Shaping a Nanobody to Fit an Acinetobacter DUF600 Protein

The surface this nanobody covers, on a DUF600 family protein from Acinetobacter, is made of beta strands, neighbouring loops and one face of a helix. It offers exposed backbone, hydrophobic side chains and negatively charged glutamates.

Target sequence: MEDQLNLLNDLAIEIFTLLDGKEHPYRYEYKFNPDEGWAQFGLYFTKNSEMTSVSLNEISFEHLIPLCEKLHQVMNAHTGGDWRKFILDINEKKEVKTNFIYEIQSCMDEFND

Starting nanobody: QVQLVESGGGVVQPGRSLRLSCAASGSIGRIYSMGWYRQAPGKQRELVASIRVISGEINYADSVKGRFTISRDNSKNTMYLQMNSLKPEDTAVYYCYARVIVGRNPGNVFLRRYWGQGTQVTVSS

In silico complex, binder last:
Amino acid sequence: MEDQLNLLNDLAIEIFTLLDGKEHPYRYEYKFNPDEGWAQFGLYFTKNSEMTSVSLNEISFEHLIPLCEKLHQVMNAHTGGDWRKFILDINEKKEVKTNFIYEIQSCMDEFND
Amino acid sequence: QVQLVESGGGVVQPGRSLRLSCAASGSIGRIYSMGWYRQAPGKQRELVASIRVISGEINYADSVKGRFTISRDNSKNTMYLQMNSLKPEDTAVYYCYARVIVGRNPGNVFLRRYWGQGTQVTVSS
Repeated sequence: MEDQLNLLNDLAIEIFTLLDGKEHPYRYEYKFNPDEGWAQFGLYFTKNSEMTSVSLNEISFEHLIPLCEKLHQVMNAHTGGDWRKFILDINEKKEVKTNFIYEIQSCMDEFND
Repeated sequence: QVQLVESGGGVVQPGRSLRLSCAASGSIGRIYSMGWYRQAPGKQRELVASIRVISGEINYADSVKGRFTISRDNSKNTMYLQMNSLKPEDTAVYYCYARVIVGRNPGNVFLRRYWGQGTQVTVSS
């Protein structure tokens, strides 16, 4: 439990740092399929009232992946739960909301050719 | 579009050494991690060693700690596994793998795992 909260706090702090100066809300999405060997992730902020995705060419955020992997490991060890998608939202009041989705995920991009 | 080619496998006596190589080629994006899995007959594929390129973190299976060393060259397109003090239980097909960041379109970043074809390592007298 404490490790989970520490990891979530680390994720939130890193996202605040990466998106400093961008309009809220912020969103980070991470989903994966261990059997098919892929993960898909995205970082978002608000621009002109629209959710706007971050390009890795502008801001590197791949270092968030190990935190997500560790979060999954810790939660699985504590609860036995095996989530496949994680959403972290941060609103304009800097309140953090998480959503864990347990359904097996599909990749909607070129990976599913 | 990433290809991984292993080499360096063979038949050796217990206590001897082998050095495996894994060369990555093709449309290589940003490598997130690389490593080695092995699969013995009748067993599931198991992690042997890995290196997370973005942080430099290295992990080994307990059964190989102190005996095996994973490394990358300066080009970062080739990875090595130095296997010392080999034991019969190390006999397996060794697979190189890489996890690569692809599809760098905004909002749609993928981490995809690629496998090599495998190289046989046999440790027997």

Residues are numbered sequentially along each chain, without an antibody numbering scheme. The binder's CDR3 loop runs along the target strand from Gly37 to Phe41, while side chains from all three CDRs meet the target helix at Glu62, Ile65, Pro66 and Glu69. Every structure and binding outcome here is a computer prediction, with nothing measured. Each variant is made from, and compared with, the best design so far: the incumbent.

Can you tell me whether binding gets worse or better with R52Y? Prediction: worse, most likely. In CDR2, Arg52 rests on target Pro66. Tyrosine touches Glu62 as well, but the binder shifts and its Arg30 loses a salt bridge to that glutamate. The rigid ring may be hard to accommodate in the original pose.

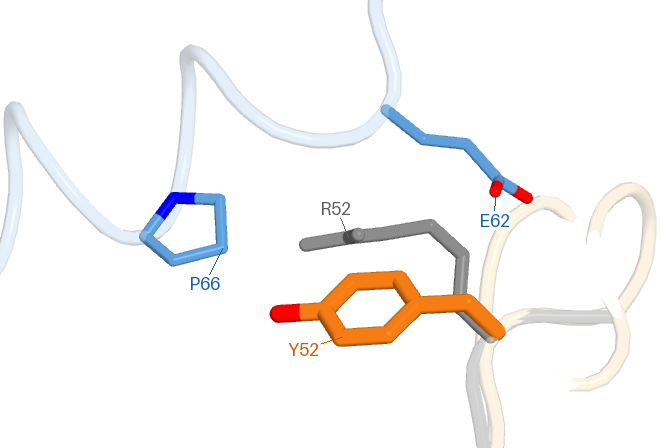
R52Y beside target Glu62 and Pro66, with the old binder laid onto the new pose, the old side chain gray, the new one orange and target residues blue. Throughout, dashed lines are the polar contacts of just the one model drawn; the text follows the consensus of the predictions, so the two can differ.

Pick the word for binding with R52S/R113H: stronger or weaker? Prediction: weaker. Binder Ser52 no longer reaches target Pro66. In CDR3, His113 keeps arginine's backbone hydrogen bond with target Gly37 but loses the bond to the backbone of Pro34. Either shortened side chain could be responsible.

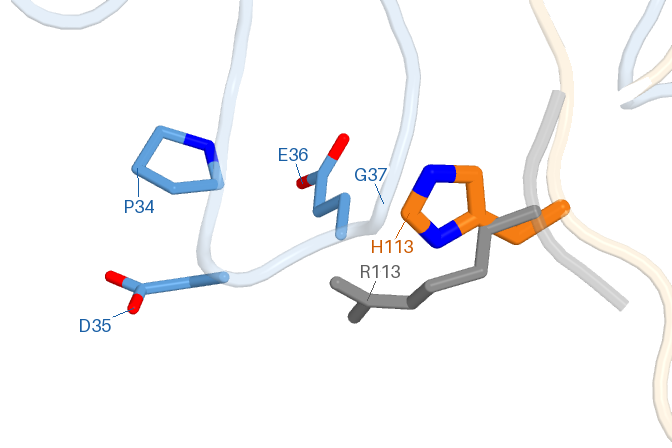
R113H beside target Pro34 through Gly37.

Is Y32R likely to make the binder stickier? Prediction: no, likely far less sticky. In CDR1, Tyr32 lies against target Ile65 and Pro66, and with arginine no reliable pose emerges. That nonpolar patch probably suits a ring better than a flexible, charged chain.

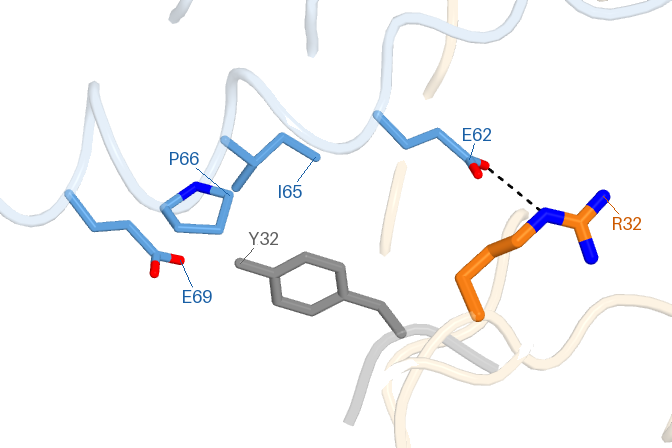
Y32R with target Glu62, Ile65, Pro66 and Glu69.

Does binding get worse or better with R99H? Prediction: worse, most likely. In CDR3, Arg99 forms a salt bridge with target Glu69. Histidine, shorter and mostly neutral, instead meets target Phe41 and Ile65 and hydrogen bonds to Glu62, in a different pose. These contacts apparently cannot make up for the original arrangement.

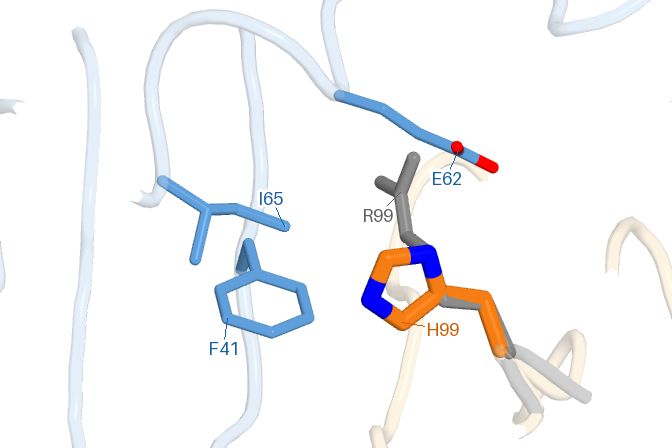
R99H with target Phe41, Glu62 and Ile65, the old binder laid onto the new pose.

Stronger or weaker: which describes binding with R99S/R113F? Prediction: much weaker. The binder gives up the arginines that reach target Glu69 and the Pro34 backbone, and it cannot be placed with confidence. Losing those polar links is a plausible cause, though the mutations' effects cannot be separated here.

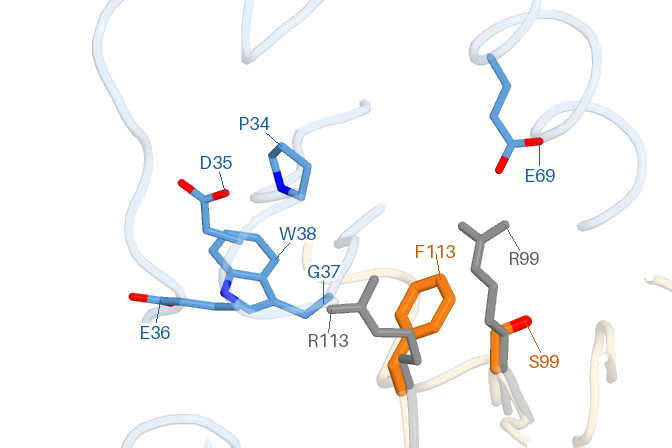
R99S/R113F laid onto the earlier pose, near target Pro34 through Trp38 and Glu69.

Should Y32N/N108D make the binder stickier? Prediction: no, likely far less sticky. Binder position 32 loses the ring that covers target Ile65 and Pro66, while CDR3's Asn108, which hydrogen bonds to target Gln40, becomes negatively charged. No dependable pose results. Lost packing, repulsion from an acidic target, or both may be at work.

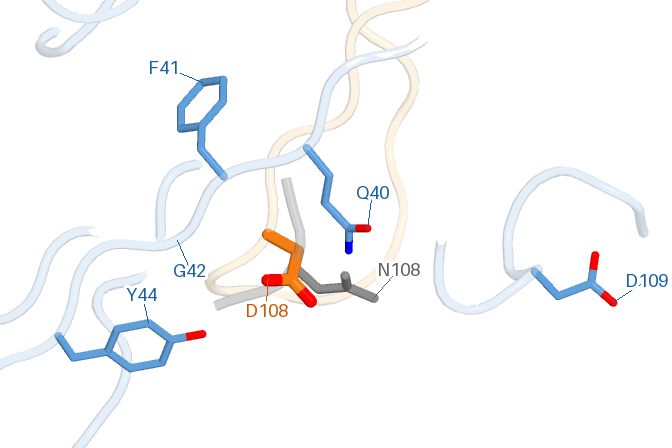
N108D near target Gln40, Tyr44 and Asp109.

Can you say whether R30Y/I101L makes binding worse or better? Prediction: worse, most likely. In CDR1, Tyr30 replaces the salt bridge to target Glu62 with a hydrogen bond. In CDR3, Leu101 keeps isoleucine's contact with target Glu62 and adds Phe41. Binder Pro106 also loses its backbone bond to target Ser53, so the lost polar contacts may outweigh the added packing.

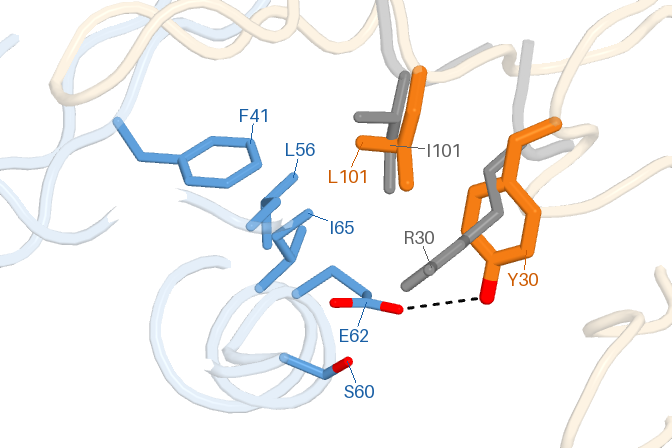
R30Y/I101L with target Phe41, Leu56 and Glu62.

Which word fits binding with I54M/R112K, stronger or weaker? Prediction: neither; about equal. In CDR2, Ile54 leans on target Glu62, which methionine only grazes. At CDR3 position 112, arginine and lysine alike just brush target Gly37 and Phe111. Binder Val109 gains contact with target Phe61, but both mutated positions seem peripheral.

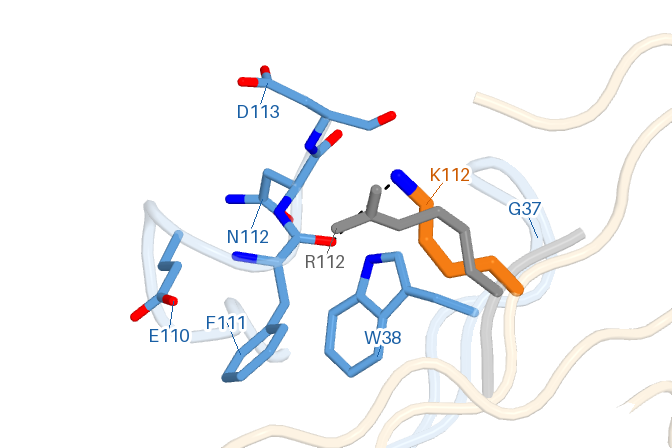
R112K near target Gly37, Trp38, Glu110 and Phe111.

Is V109P likely to make the binder stickier toward the target? Prediction: yes, likely stickier. Like valine, this CDR3 proline shares a backbone hydrogen bond with target Phe41 and nestles against Phe41 and Leu56. Nearby, binder Pro106 trades target Ser53 and Ser55 for a backbone bond with Leu56 and contact with Asn57, while binder Gly107 releases target Tyr44. Proline restricts the backbone and may hold the loop in a favorable shape. This variant becomes the incumbent.

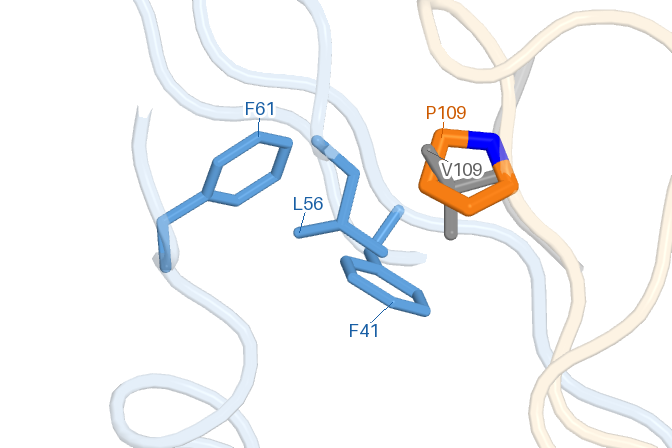
V109P with target Phe41, Leu56 and Phe61.

Does L111F leave binding worse or better? Prediction: far worse, most likely. In CDR3, Leu111 pairs its backbone with target Ala39 and touches Ile65. Phenylalanine keeps the pairing but lies against target Phe41 and Leu56. The pose shifts, and binder Arg30, Tyr32 and Ile54 lose helix contacts, suggesting that the ring does not fit leucine's place.

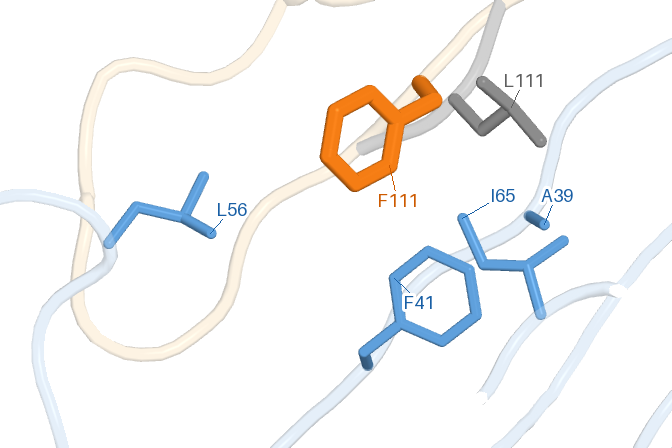
L111F among target Ala39, Phe41, Leu56 and Ile65.

Choose a word for binding with R113F alone: stronger or weaker? Prediction: weaker. Binder Phe113 retains the backbone bond and packing with target Gly37 and adds Trp38, while binder Ile54 loses target His63. These small changes do not clearly explain the decline.

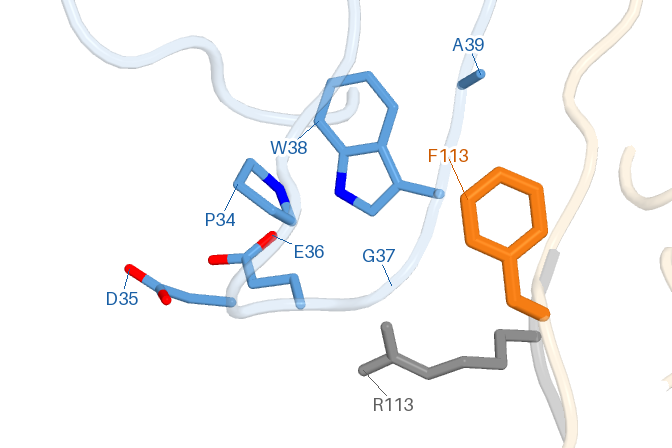
R113F beside target Pro34 through Ala39.

Would you expect P109L/L111I to make the binder stickier? Prediction: no, likely far less sticky. Both residues keep their backbone bonds to the target strand, and binder Ile111 adds packing against target Ala39 and Phe41. Yet binder Pro106 loses its hold on target Leu56 and Asn57. That fits a loop-shaping role for Pro109, although isoleucine's branching near the backbone may also cost something.

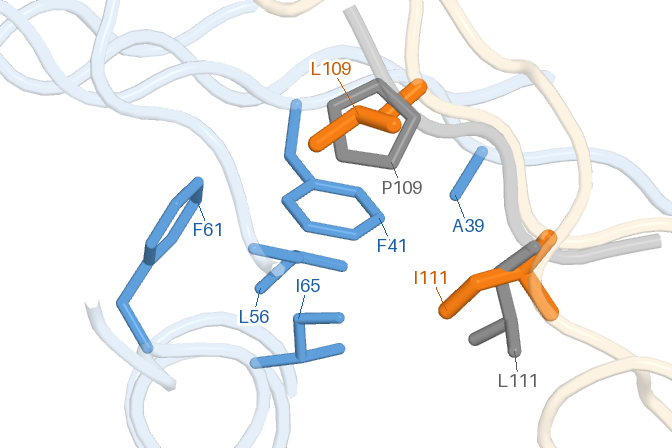
P109L/L111I with target Ala39, Phe41, Leu56 and Ile65.

Can you tell me, please, whether binding gets worse or better with R113G? Prediction: most likely neither. Binder Gly113 gives up packing against target Gly37 but preserves the backbone hydrogen bond. In this incumbent, which stays, the backbone at 113 seems to matter more than the arginine side chain.

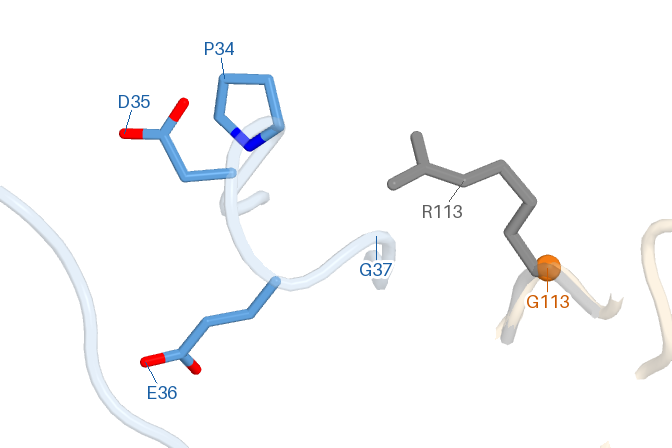
R113G beside target Pro34 through Gly37.

Is stronger or weaker the word for binding with R30Y/R104Y? Prediction: weaker. Binder Tyr30 again exchanges the salt bridge to target Glu62 for a hydrogen bond and packing. In CDR3, Arg104 bonds to the backbone of target Asp113, whereas tyrosine settles on target Leu56 and Asn57. Binder Pro106 loses those same partners, so competition for that surface may contribute.

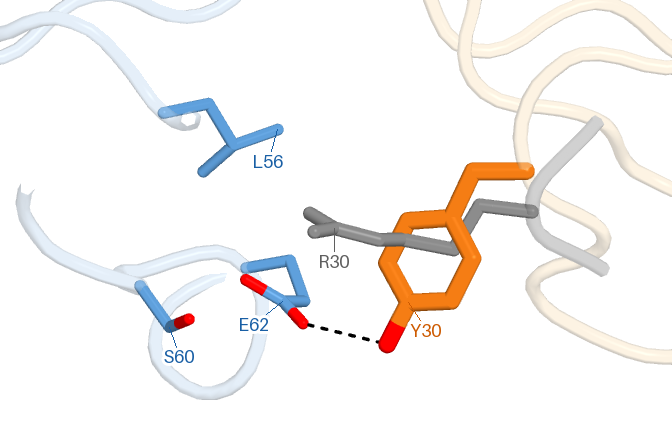
R30Y near target Leu56, Ser60 and Glu62.

Is L111K likely to give a stickier binder? Prediction: no, likely far less sticky. Binder Leu111 sits against target Ile65, and with lysine the complex has no trustworthy pose. Burying a charge in these hydrophobic surroundings is probably costly.

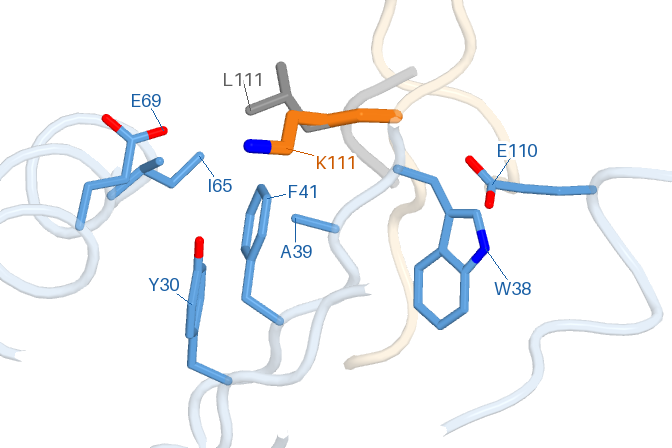
L111K with target Ala39, Phe41, Ile65 and Glu69.

Will binding get worse or better with R30L/R52G? Prediction: most likely neither. Binder Leu30 touches target Glu62 without a salt bridge, and binder Gly52 leaves target Pro66. Binder Ser55 now covers that proline, and Tyr32 gains a hydrogen bond to target Glu69. These contacts may compensate for the missing arginines. The incumbent stays.

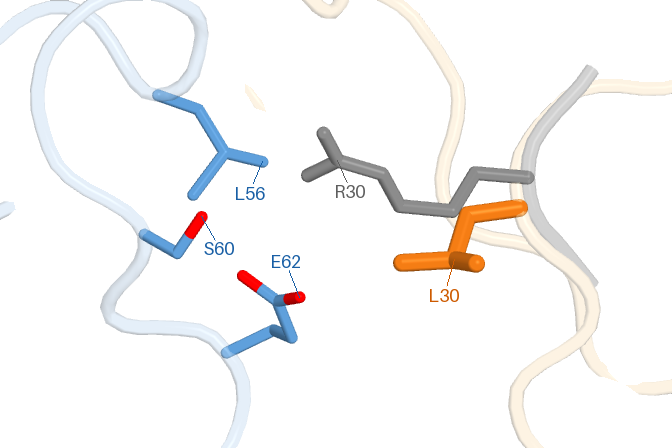
R30L near target Leu56, Ser60 and Glu62.

Pick the word for binding with I101L/F110L: stronger or weaker? Prediction: stronger. Binder Leu101 stays on target Phe41 and Leu56 but leaves Glu62. Also in CDR3, Leu110 keeps target Trp38, Gln40 and Cys107 while giving up Glu110 and Phe111. Binder Asn108 switches its hydrogen bond from target Tyr44 to Gln40, and binder Tyr32 trades target Pro66 for Glu62. The leucines may let the loop seat more comfortably, but neither earns the credit alone. Both are carried forward.

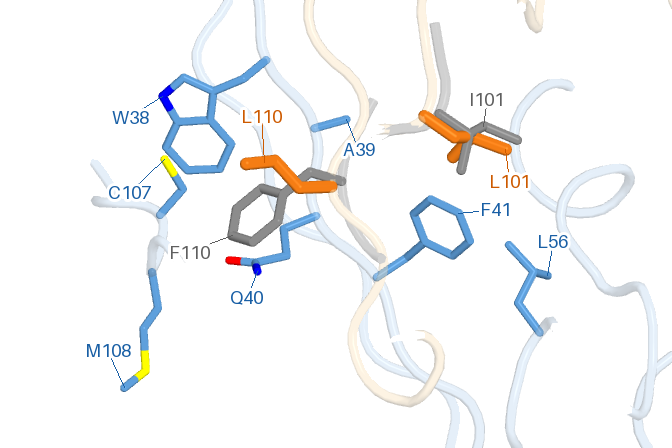
I101L/F110L with target Trp38, Gln40, Phe41, Leu56 and Cys107.

The best design overall is I101L/V109P/F110L. It is predicted to bind far better than the starting nanobody, with moderate confidence in the modelled interface.

Final sequence: QVQLVESGGGVVQPGRSLRLSCAASGSIGRIYSMGWYRQAPGKQRELVASIRVISGEINYADSVKGRFTISRDNSKNTMYLQMNSLKPEDTAVYYCYARVLVGRNPGNPLLRRYWGQGTQVTVSS

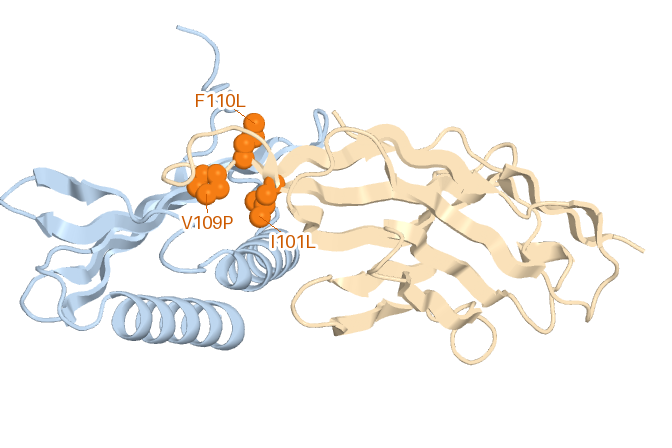
The whole final complex, target pale blue and binder pale orange, with the I101L/V109P/F110L side chains as orange spheres.

What does this target want from a binder? The predictions favor a CDR3 whose backbone at positions 109, 111 and 113 pairs with target Phe41, Ala39 and Gly37, with binder Pro106 bonded to target Leu56 and a neutral Asn108 facing target Gln40. They favor proline at binder position 109, leucine at 111, and leucines together at 101 and 110 to cover the hydrophobic surface around that strand. Against the target helix, they favor keeping the binder's aromatic Tyr32 on target Ile65 and its positive Arg99 beside target Glu69.

The predictions argue against phenylalanine or lysine at binder position 111, arginine at 32, histidine at 99, tyrosine at 52 and phenylalanine at 113. Tyrosine at 30 is suspect, though it appears only alongside other mutations. They tolerate R113G, I54M/R112K and R30L/R52G, which suggests some freedom at the margins. Extra contacts alone do not ensure better predicted binding, and the favored design keeps the backbone pairing while using compact hydrophobic side chains at the centre of the interface.